# Minibinder variants against AbiEi

The target was the abortive infection protein AbiEi from *Bifidobacterium longum*, possibly a single domain of it.

Target sequence: MRKVADNRFAIGLASAITMFGHTVRVYDLERTICDLFRSRSTVDPQDLQSAFQNYMRSAHTDLVKLMNYAHEFRLVNVMRPYLEAVMPA

Starting binder: MRRYSREEARRIVREAIREAQEAYRRGELSFNAGLQAYLIKRLGEDYYEVVYRVGSDQLAAFGPAGLDPEEPSEEAVDRFAENLYRAIEEARRR

Folding the sequences together gives this model.
Amino acid sequence: MRKVADNRFAIGLASAITMFGHTVRVYDLERTICDLFRSRSTVDPQDLQSAFQNYMRSAHTDLVKLMNYAHEFRLVNVMRPYLEAVMPA
Amino acid sequence: MRRYSREEARRIVREAIREAQEAYRRGELSFNAGLQAYLIKRLGEDYYEVVYRVGSDQLAAFGPAGLDPEEPSEEAVDRFAENLYRAIEEARRR
Repeated sequence: MRKVADNRFAIGLASAITMFGHTVRVYDLERTICDLFRSRSTVDPQDLQSAFQNYMRSAHTDLVKLMNYAHEFRLVNVMRPYLEAVMPA
Repeated sequence: MRRYSREEARRIVREAIREAQEAYRRGELSFNAGLQAYLIKRLGEDYYEVVYRVGSDQLAAFGPAGLDPEEPSEEAVDRFAENLYRAIEEARRR
């Protein structure tokens, strides 16, 4: 099996249709969350927590996909406390 | 990775569904996100191992498995629990 080291660029890449009917490629919501965590040193921790909470309230959330992406980006341990914080006691 | 019986998987799923319904009714989590979050709470590291080993496509097949957040049927709950059990067993074989 050949390792494809640059396939992480394509993780979460999907297609969308513009208001003029053009197909463009955009990252899905789960990849966007991962990118926020990858850049966490440049964001206020309260803003990161709020973004994660808003994600977890969204009807379009796919946490299985998010955890799979987090594994690929080695973010599982970083993301775990944020996940625990959104669950009510 | 721990071994889970079918009965244990069913119990975990029923508790996670109840917790997810409550969080959903309070507006704190979407139902699907809450369900998976409470499964993570109960399975711990084993959840991450399952997702990693069997891939998100296989787990997505049981995630939205016709569970109505208002009134999930017992048949849908049992199907979801069986899907979880089988995913755990497949992950153990890898």

All structures and binding outcomes here were predicted by computation, and none was checked by experiment.

## The Arg80 contact and the loop before helix 2

Computationally, the binder carrying methionine in place of Glu45 bound far less favorably than the starting design. From helix 3, the glutamate had formed a salt bridge with the target's Arg80, whereas the uncharged methionine found no steady partner. A new contact between the binder's Tyr38 and the target's Pro88 apparently could not make up for the lost charge pair.

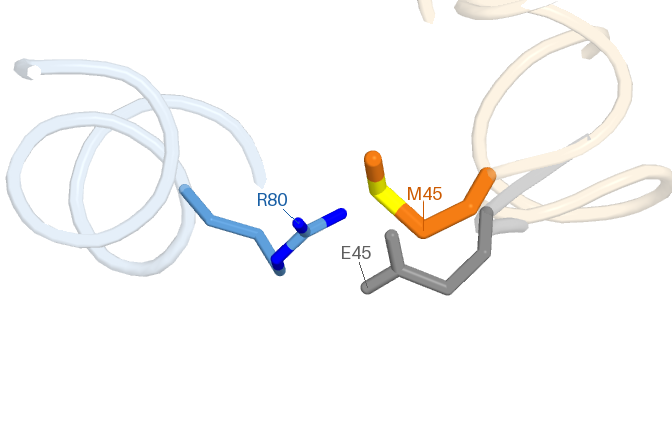
Methionine in place of Glu45 near the target's Arg80, with the old side chain gray, the new one orange and target residues blue. The close-ups each come from a single predicted structure, whose polar contacts are dashed; a bond that most other predictions lack is treated as absent in the text.

The variant with glutamine in place of Glu28 was predicted to bind about as well as the starting design, which was retained. This loop residue still lay against the target's Pro88, suggesting that its charge mattered little. Its backbone hydrogen bond to the target's Gln53 disappeared, as did the contact of the binder's Val51 with the target's Met67.

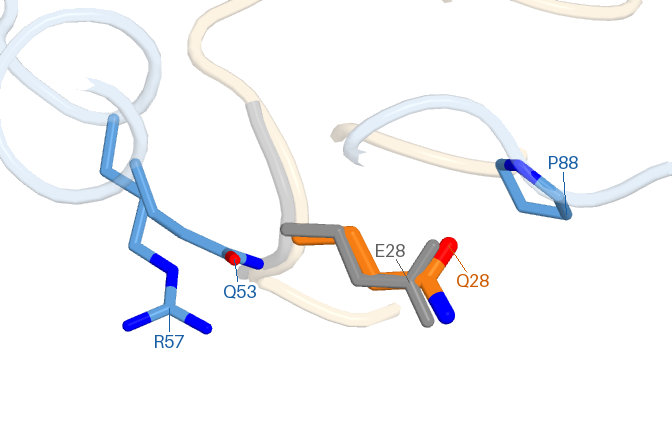
Glutamine in place of Glu28, with the target's Gln53, Arg57 and Pro88.

Aspartate in place of Leu29 appeared to hurt predicted binding severely. The leucine had reached from the same loop to the target's Met56 and Val86, and the variant could not be placed with confidence. A charged group would probably be costly to bury against these nonpolar side chains.

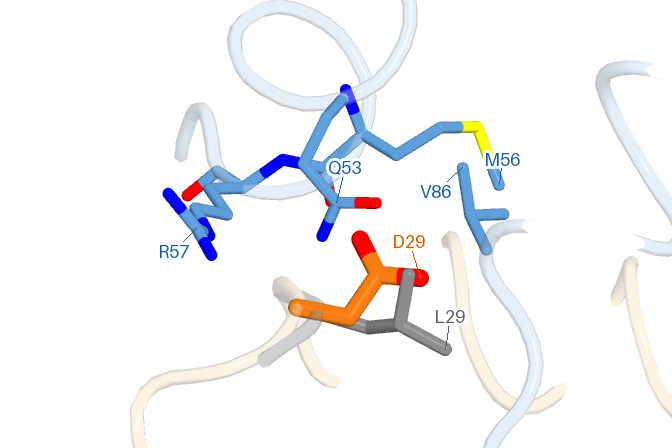
Aspartate in place of Leu29, overlaid on the earlier pose near the target's Met56 and Val86.

## Helices 2 and 3

With leucine in place of Tyr38, the modelled hold on the target weakened greatly. The tyrosine, in helix 2, had rested on the target's Met87, but no reliable binding arrangement emerged for leucine. Hydrophobic character alone seemed insufficient here.

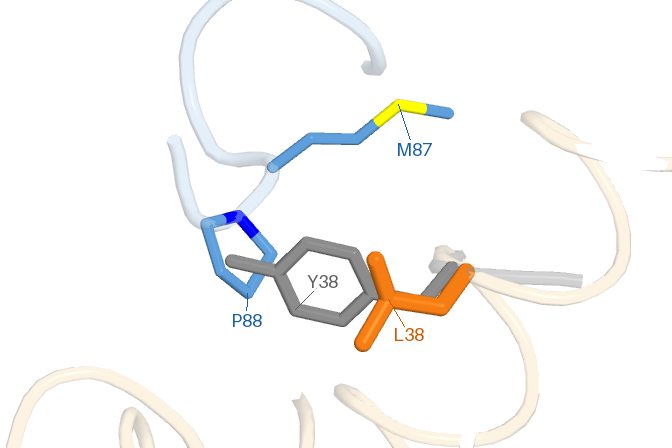
Leucine in place of Tyr38, with the target's Met87 and Pro88.

The combined effect of methionine in place of Ala33, leucine in place of Tyr48 and lysine in place of Tyr52 on predicted binding was strongly negative. Ala33 in helix 2 had fitted against the target's Met56 and Thr61, while in helix 3 Tyr48 had covered the target's Met67 and Val76, and Tyr52 its His71. The variant's position was uncertain. Crowding at the alanine site and the loss of two rings were plausible causes but could not be separated.

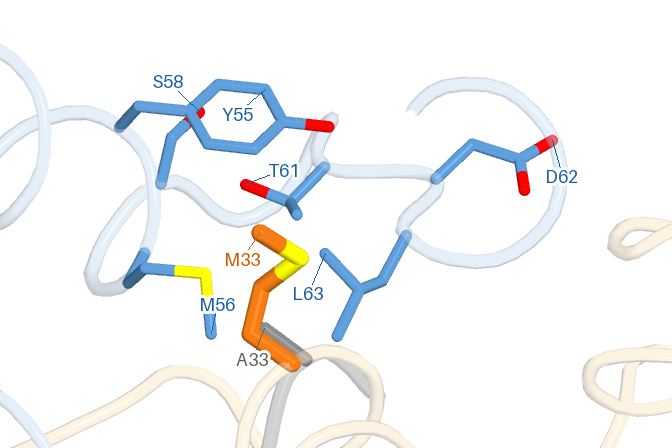
Methionine in place of Ala33, overlaid on the earlier pose near the target's Met56 and Thr61.

Swapping in glutamine in place of Tyr38 left a much weaker binder in the prediction. Again, no dependable model of the complex resulted. Since neither a polar nor an aliphatic replacement served, the broad ring beside the target's Met87 was probably the important feature.

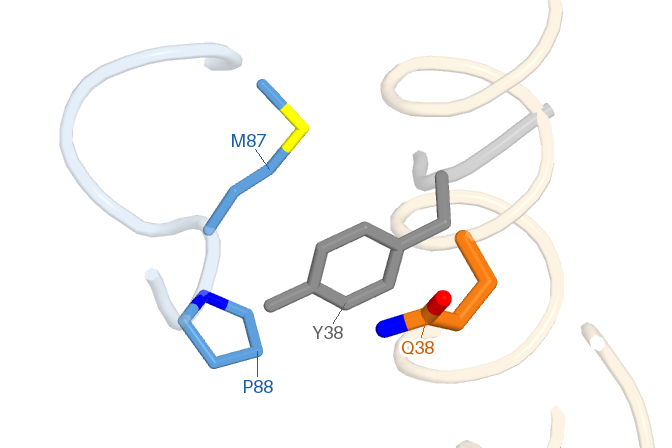
Glutamine in place of Tyr38, with the target's Met87 and Pro88.

Computationally, the binder carrying only lysine in place of Tyr52 compared unfavorably with the starting design. The lysine left the target's His71, met its Val76 and hydrogen-bonded to its Asn77, while the binder's Leu59 gained the target's Asn68. The binder's loop loosened, however: Leu29 lost the target's Val86, and Ser30 lost its Arg57 contact and one hydrogen bond to Met56. A flexible, charged chain may have seated the binder less well than a ring.

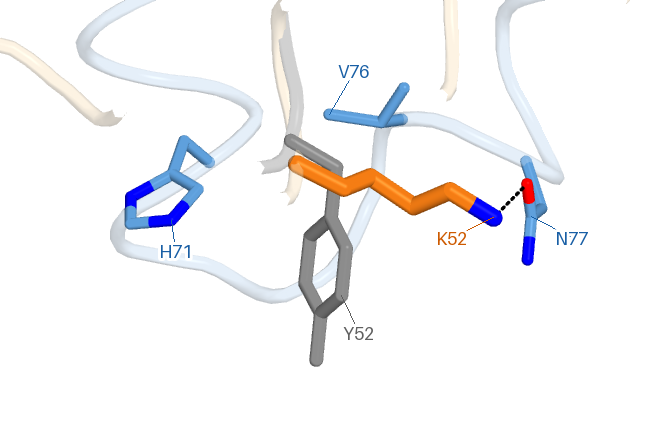
Lysine in place of Tyr52, with the old binder overlaid on the new pose near the target's His71, Val76 and Asn77.

## Helix 5 and the face around Met67

The variant with leucine in place of the binder's Ala87 was a stronger predicted binder and became the best design so far. Neither residue at this helix 5 position touched the target steadily, so the contacts did not explain the gain. Better packing within the binder was one possibility.

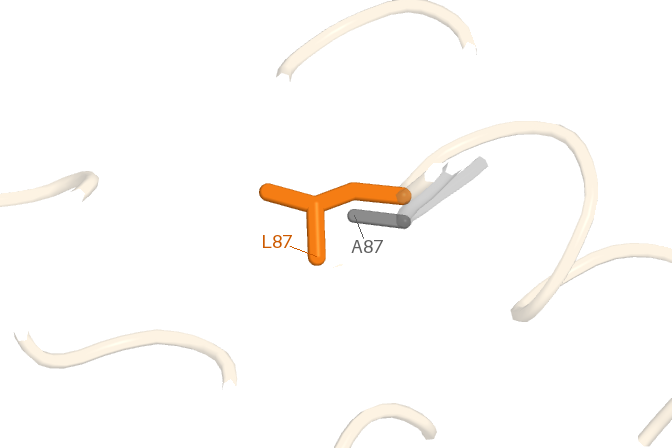
Leucine in place of the binder's Ala87, with no target residue near enough to be drawn.

Isoleucine in place of Val51 seemed to do considerable harm to computed binding. The valine in helix 3 had touched the target's Met67 and Asn68, and isoleucine kept only Met67. The site may have had too little room for an additional carbon.

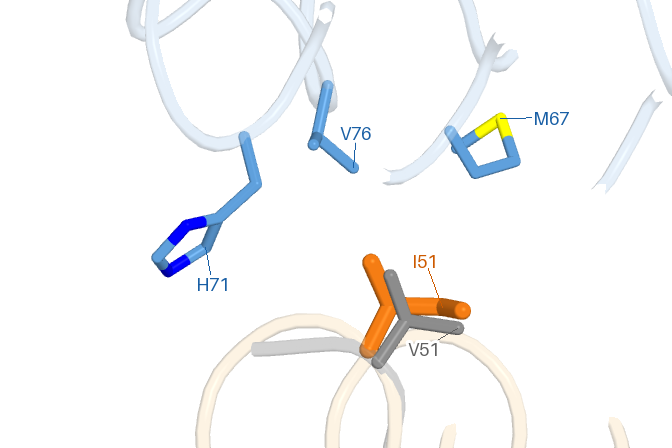
Isoleucine in place of Val51, with the old binder overlaid on the new pose near the target's Met67, His71 and Val76.

When phenylalanine was introduced in place of Tyr52, the predicted interaction strengthened, and this variant became the best design so far. The tyrosine had by then been touching the target's His71 and Val76. Phenylalanine kept both and added Met67, although the binder's Val51 lost Met67 and Asn68. Together with the lysine variant, this suggested that the largely nonpolar patch suited a ring without a polar tip.

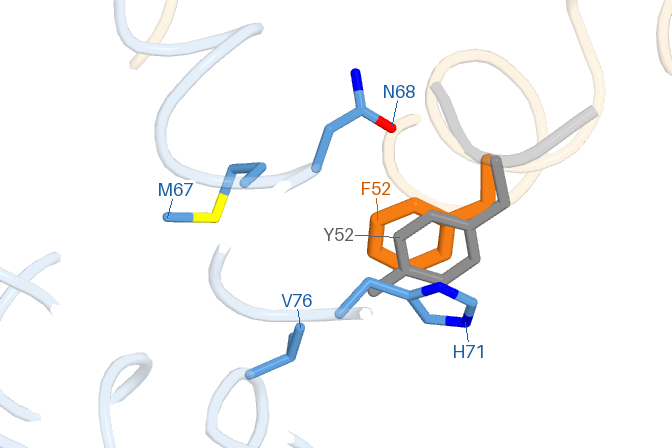
Phenylalanine in place of Tyr52, with the target's Met67, His71 and Val76.

## The loops and the helical contacts between them

The effect of valine in place of Leu29 on modelled binding was sharply negative. The shorter side chain kept the target's Met56 but no longer reached Val86. The binder's Glu28 also lost its hydrogen bond to the target's Gln53, and Phe52 lost Met67, while Tyr38 gained Pro88. In this background, leucine's reach seemed to matter.

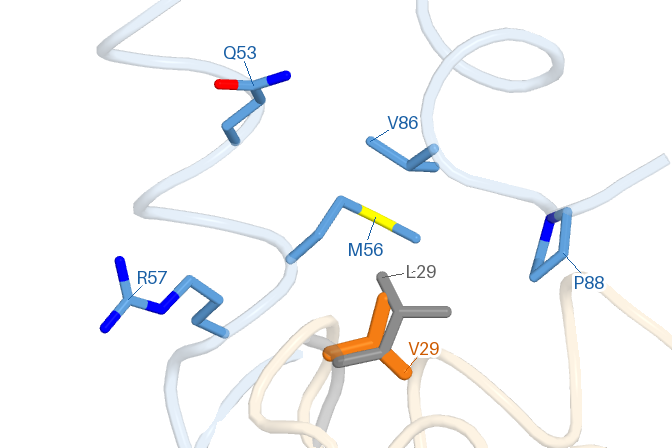
Valine in place of Leu29, with the target's Met56, Val86 and Pro88.

Swapping in alanine in place of the binder's Pro64 gave a far weaker predicted binder. The proline, in the loop after helix 4, had only grazed the target's Asp62, yet the variant had no well-defined placement. So slight a contact hardly accounted for the loss, and proline may instead have held the loop in shape.

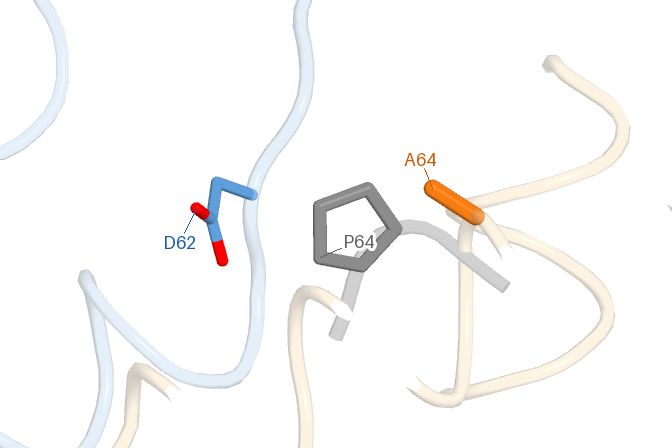
Alanine in place of the binder's Pro64, with the target's Asp62.

Computationally, the binder carrying glutamate in place of Ala37, leucine in place of Lys41 and histidine in place of Phe62 bound far less favorably than the best design so far. Ala37 and Lys41 in helix 2 had both met the target's Met87, and Phe62 in helix 4 had covered its Val64. No trustworthy complex was obtained. Added polarity at two nonpolar contacts may have contributed, but no edit could be singled out.

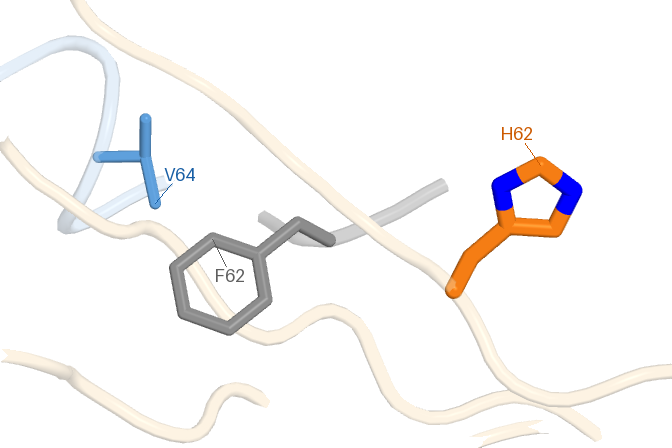
Histidine in place of the binder's Phe62, overlaid on the earlier pose near the target's Val64.

The variant with phenylalanine in place of Lys41 was predicted to be a much weaker binder. Lysine had lain along the target's Met87, whereas this variant could not be positioned reliably. A flexible chain with a polar end may suit the target's C-terminal tail better than a purely hydrophobic group.

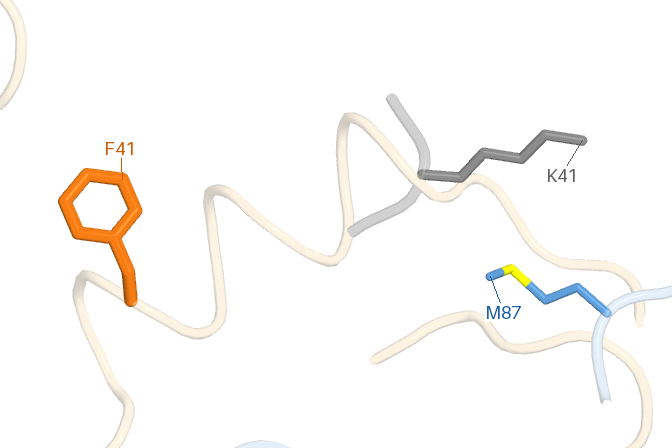
Phenylalanine in place of Lys41, overlaid on the earlier pose near the target's Met87.

Leucine in place of the binder's Pro64 likewise seemed to damage predicted binding badly. The way it bound remained unresolved. With both a small and a large replacement faring poorly, proline's restraint on the backbone seemed more important than its glancing contact with the target's Asp62.

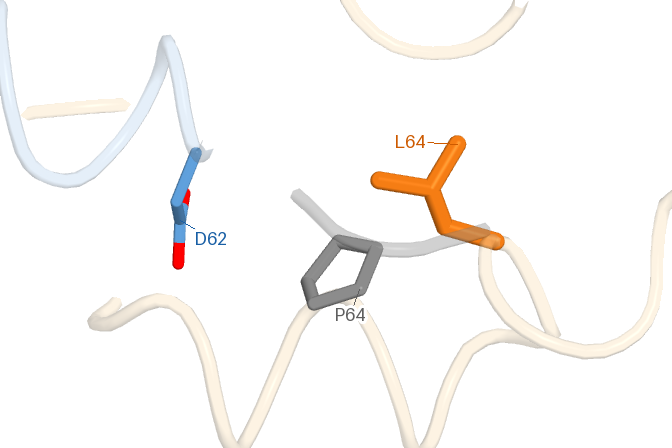
Leucine in place of the binder's Pro64, overlaid on the earlier pose near the target's Asp62.

With aspartate in place of Tyr48, the modelled association weakened. The tyrosine had spanned the target's Met67, Val76 and Arg80. Aspartate kept only Arg80, forming a salt bridge while the binder's Glu45 lost its own. The binder's Phe52 also lost Met67, although Ile40 and Val51 gained it, and Ile40 added the target's Leu63. The edit apparently gave up the ring's coverage merely to relocate a charge pair.

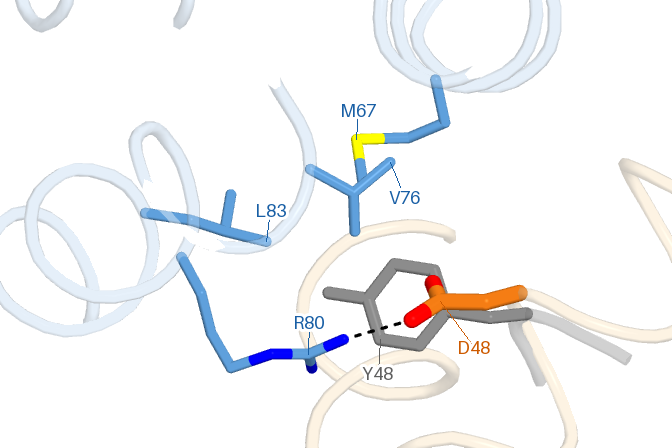
Aspartate in place of Tyr48, with the target's Met67, Val76 and Arg80.

The joint effect of valine in place of Leu29, tryptophan in place of Tyr47 and aspartate in place of the binder's Ala76 on predicted binding was positive, and all three were kept. In helix 3, Tyr47 had scarcely reached the target's Val64, whereas tryptophan spread across Leu63, Val64 and Met67. Val29 held the target's Met56 and exchanged Val86 for Pro88, and position 76 in helix 5 still made no steady contact.

Elsewhere, the binder's Ala37 gained the target's Pro88, and Tyr38 moved from Met87 to Pro88 and Ala89. The binder's Tyr48 lost the target's Val76, and Glu28 lost its hydrogen bond to Gln53. Because valine alone had been harmful, the other edits presumably offset it or changed its setting. Tryptophan's broad nonpolar contact was a plausible contributor, though it was never tested alone.

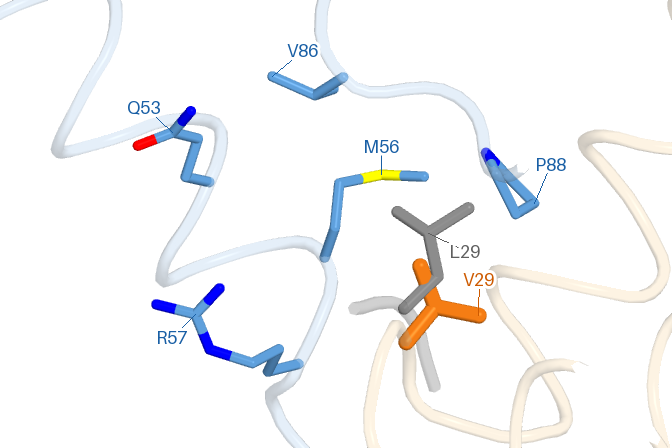
Valine in place of Leu29 in the combined variant, with the target's Met56, Val86 and Pro88.

Swapping in phenylalanine in place of Ser30 produced a much weaker binder in the model. This loop serine had hydrogen-bonded to the backbone of the target's Met56 and Ser58 and rested against Arg57. The variant yielded no credible arrangement, probably because a bulky ring could neither supply the hydroxyl nor fit so close to the backbone.

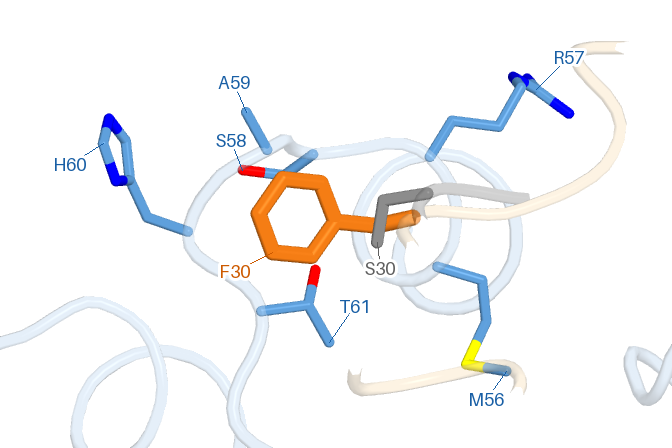
Phenylalanine in place of Ser30, overlaid on the earlier pose near the target's Met56, Arg57 and Ser58.

## What the target asks of a binder

The best design overall carried Val29, Trp47, Phe52, Asp76 and Leu87. It was predicted to bind far better than the starting design, with a confidently modelled interface.

Final binder: MRRYSREEARRIVREAIREAQEAYRRGEVSFNAGLQAYLIKRLGEDWYEVVFRVGSDQLAAFGPAGLDPEEPSEEDVDRFAENLYRLIEEARRR

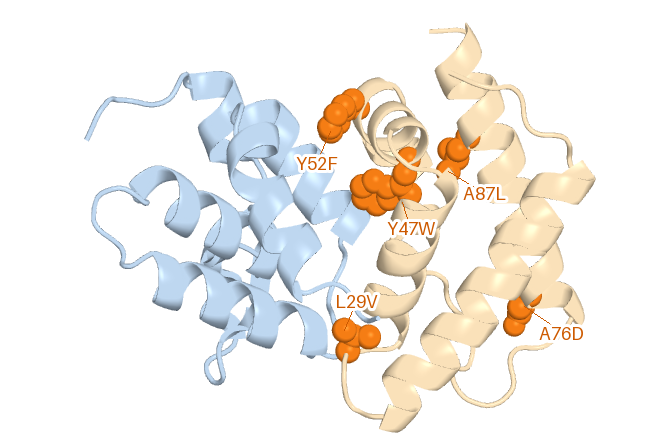
The final complex, with the target pale blue, the binder pale orange and side chains that differ from the start shown as orange spheres.

The predictions favored nonpolar cover for the target's Leu63, Val64, Met67, His71 and Val76, supplied by the binder's Trp47, Tyr48, Phe52 and Phe62 and a compact Val51. They also favored an acid at binder position 45 to pair with the target's Arg80.

Around the target's Met56, the preferred binder residues were a small hydrogen-bonding Ser30 and a nonpolar residue at position 29, with valine succeeding only alongside other edits. At the target's tail, from Met87 to Ala89, the models favored the ring of the binder's Tyr38 and the flexible Lys41, both of which hydrogen-bonded to the backbone in the final design. Away from the main contacts, they favored the binder's Pro64 and Leu87.

The predictions argued against charges at binder positions 29, 48 and 52, added bulk at 30 and 51, a ring at 41, and removal of the ring at 38, the acid at 45 or the proline at 64.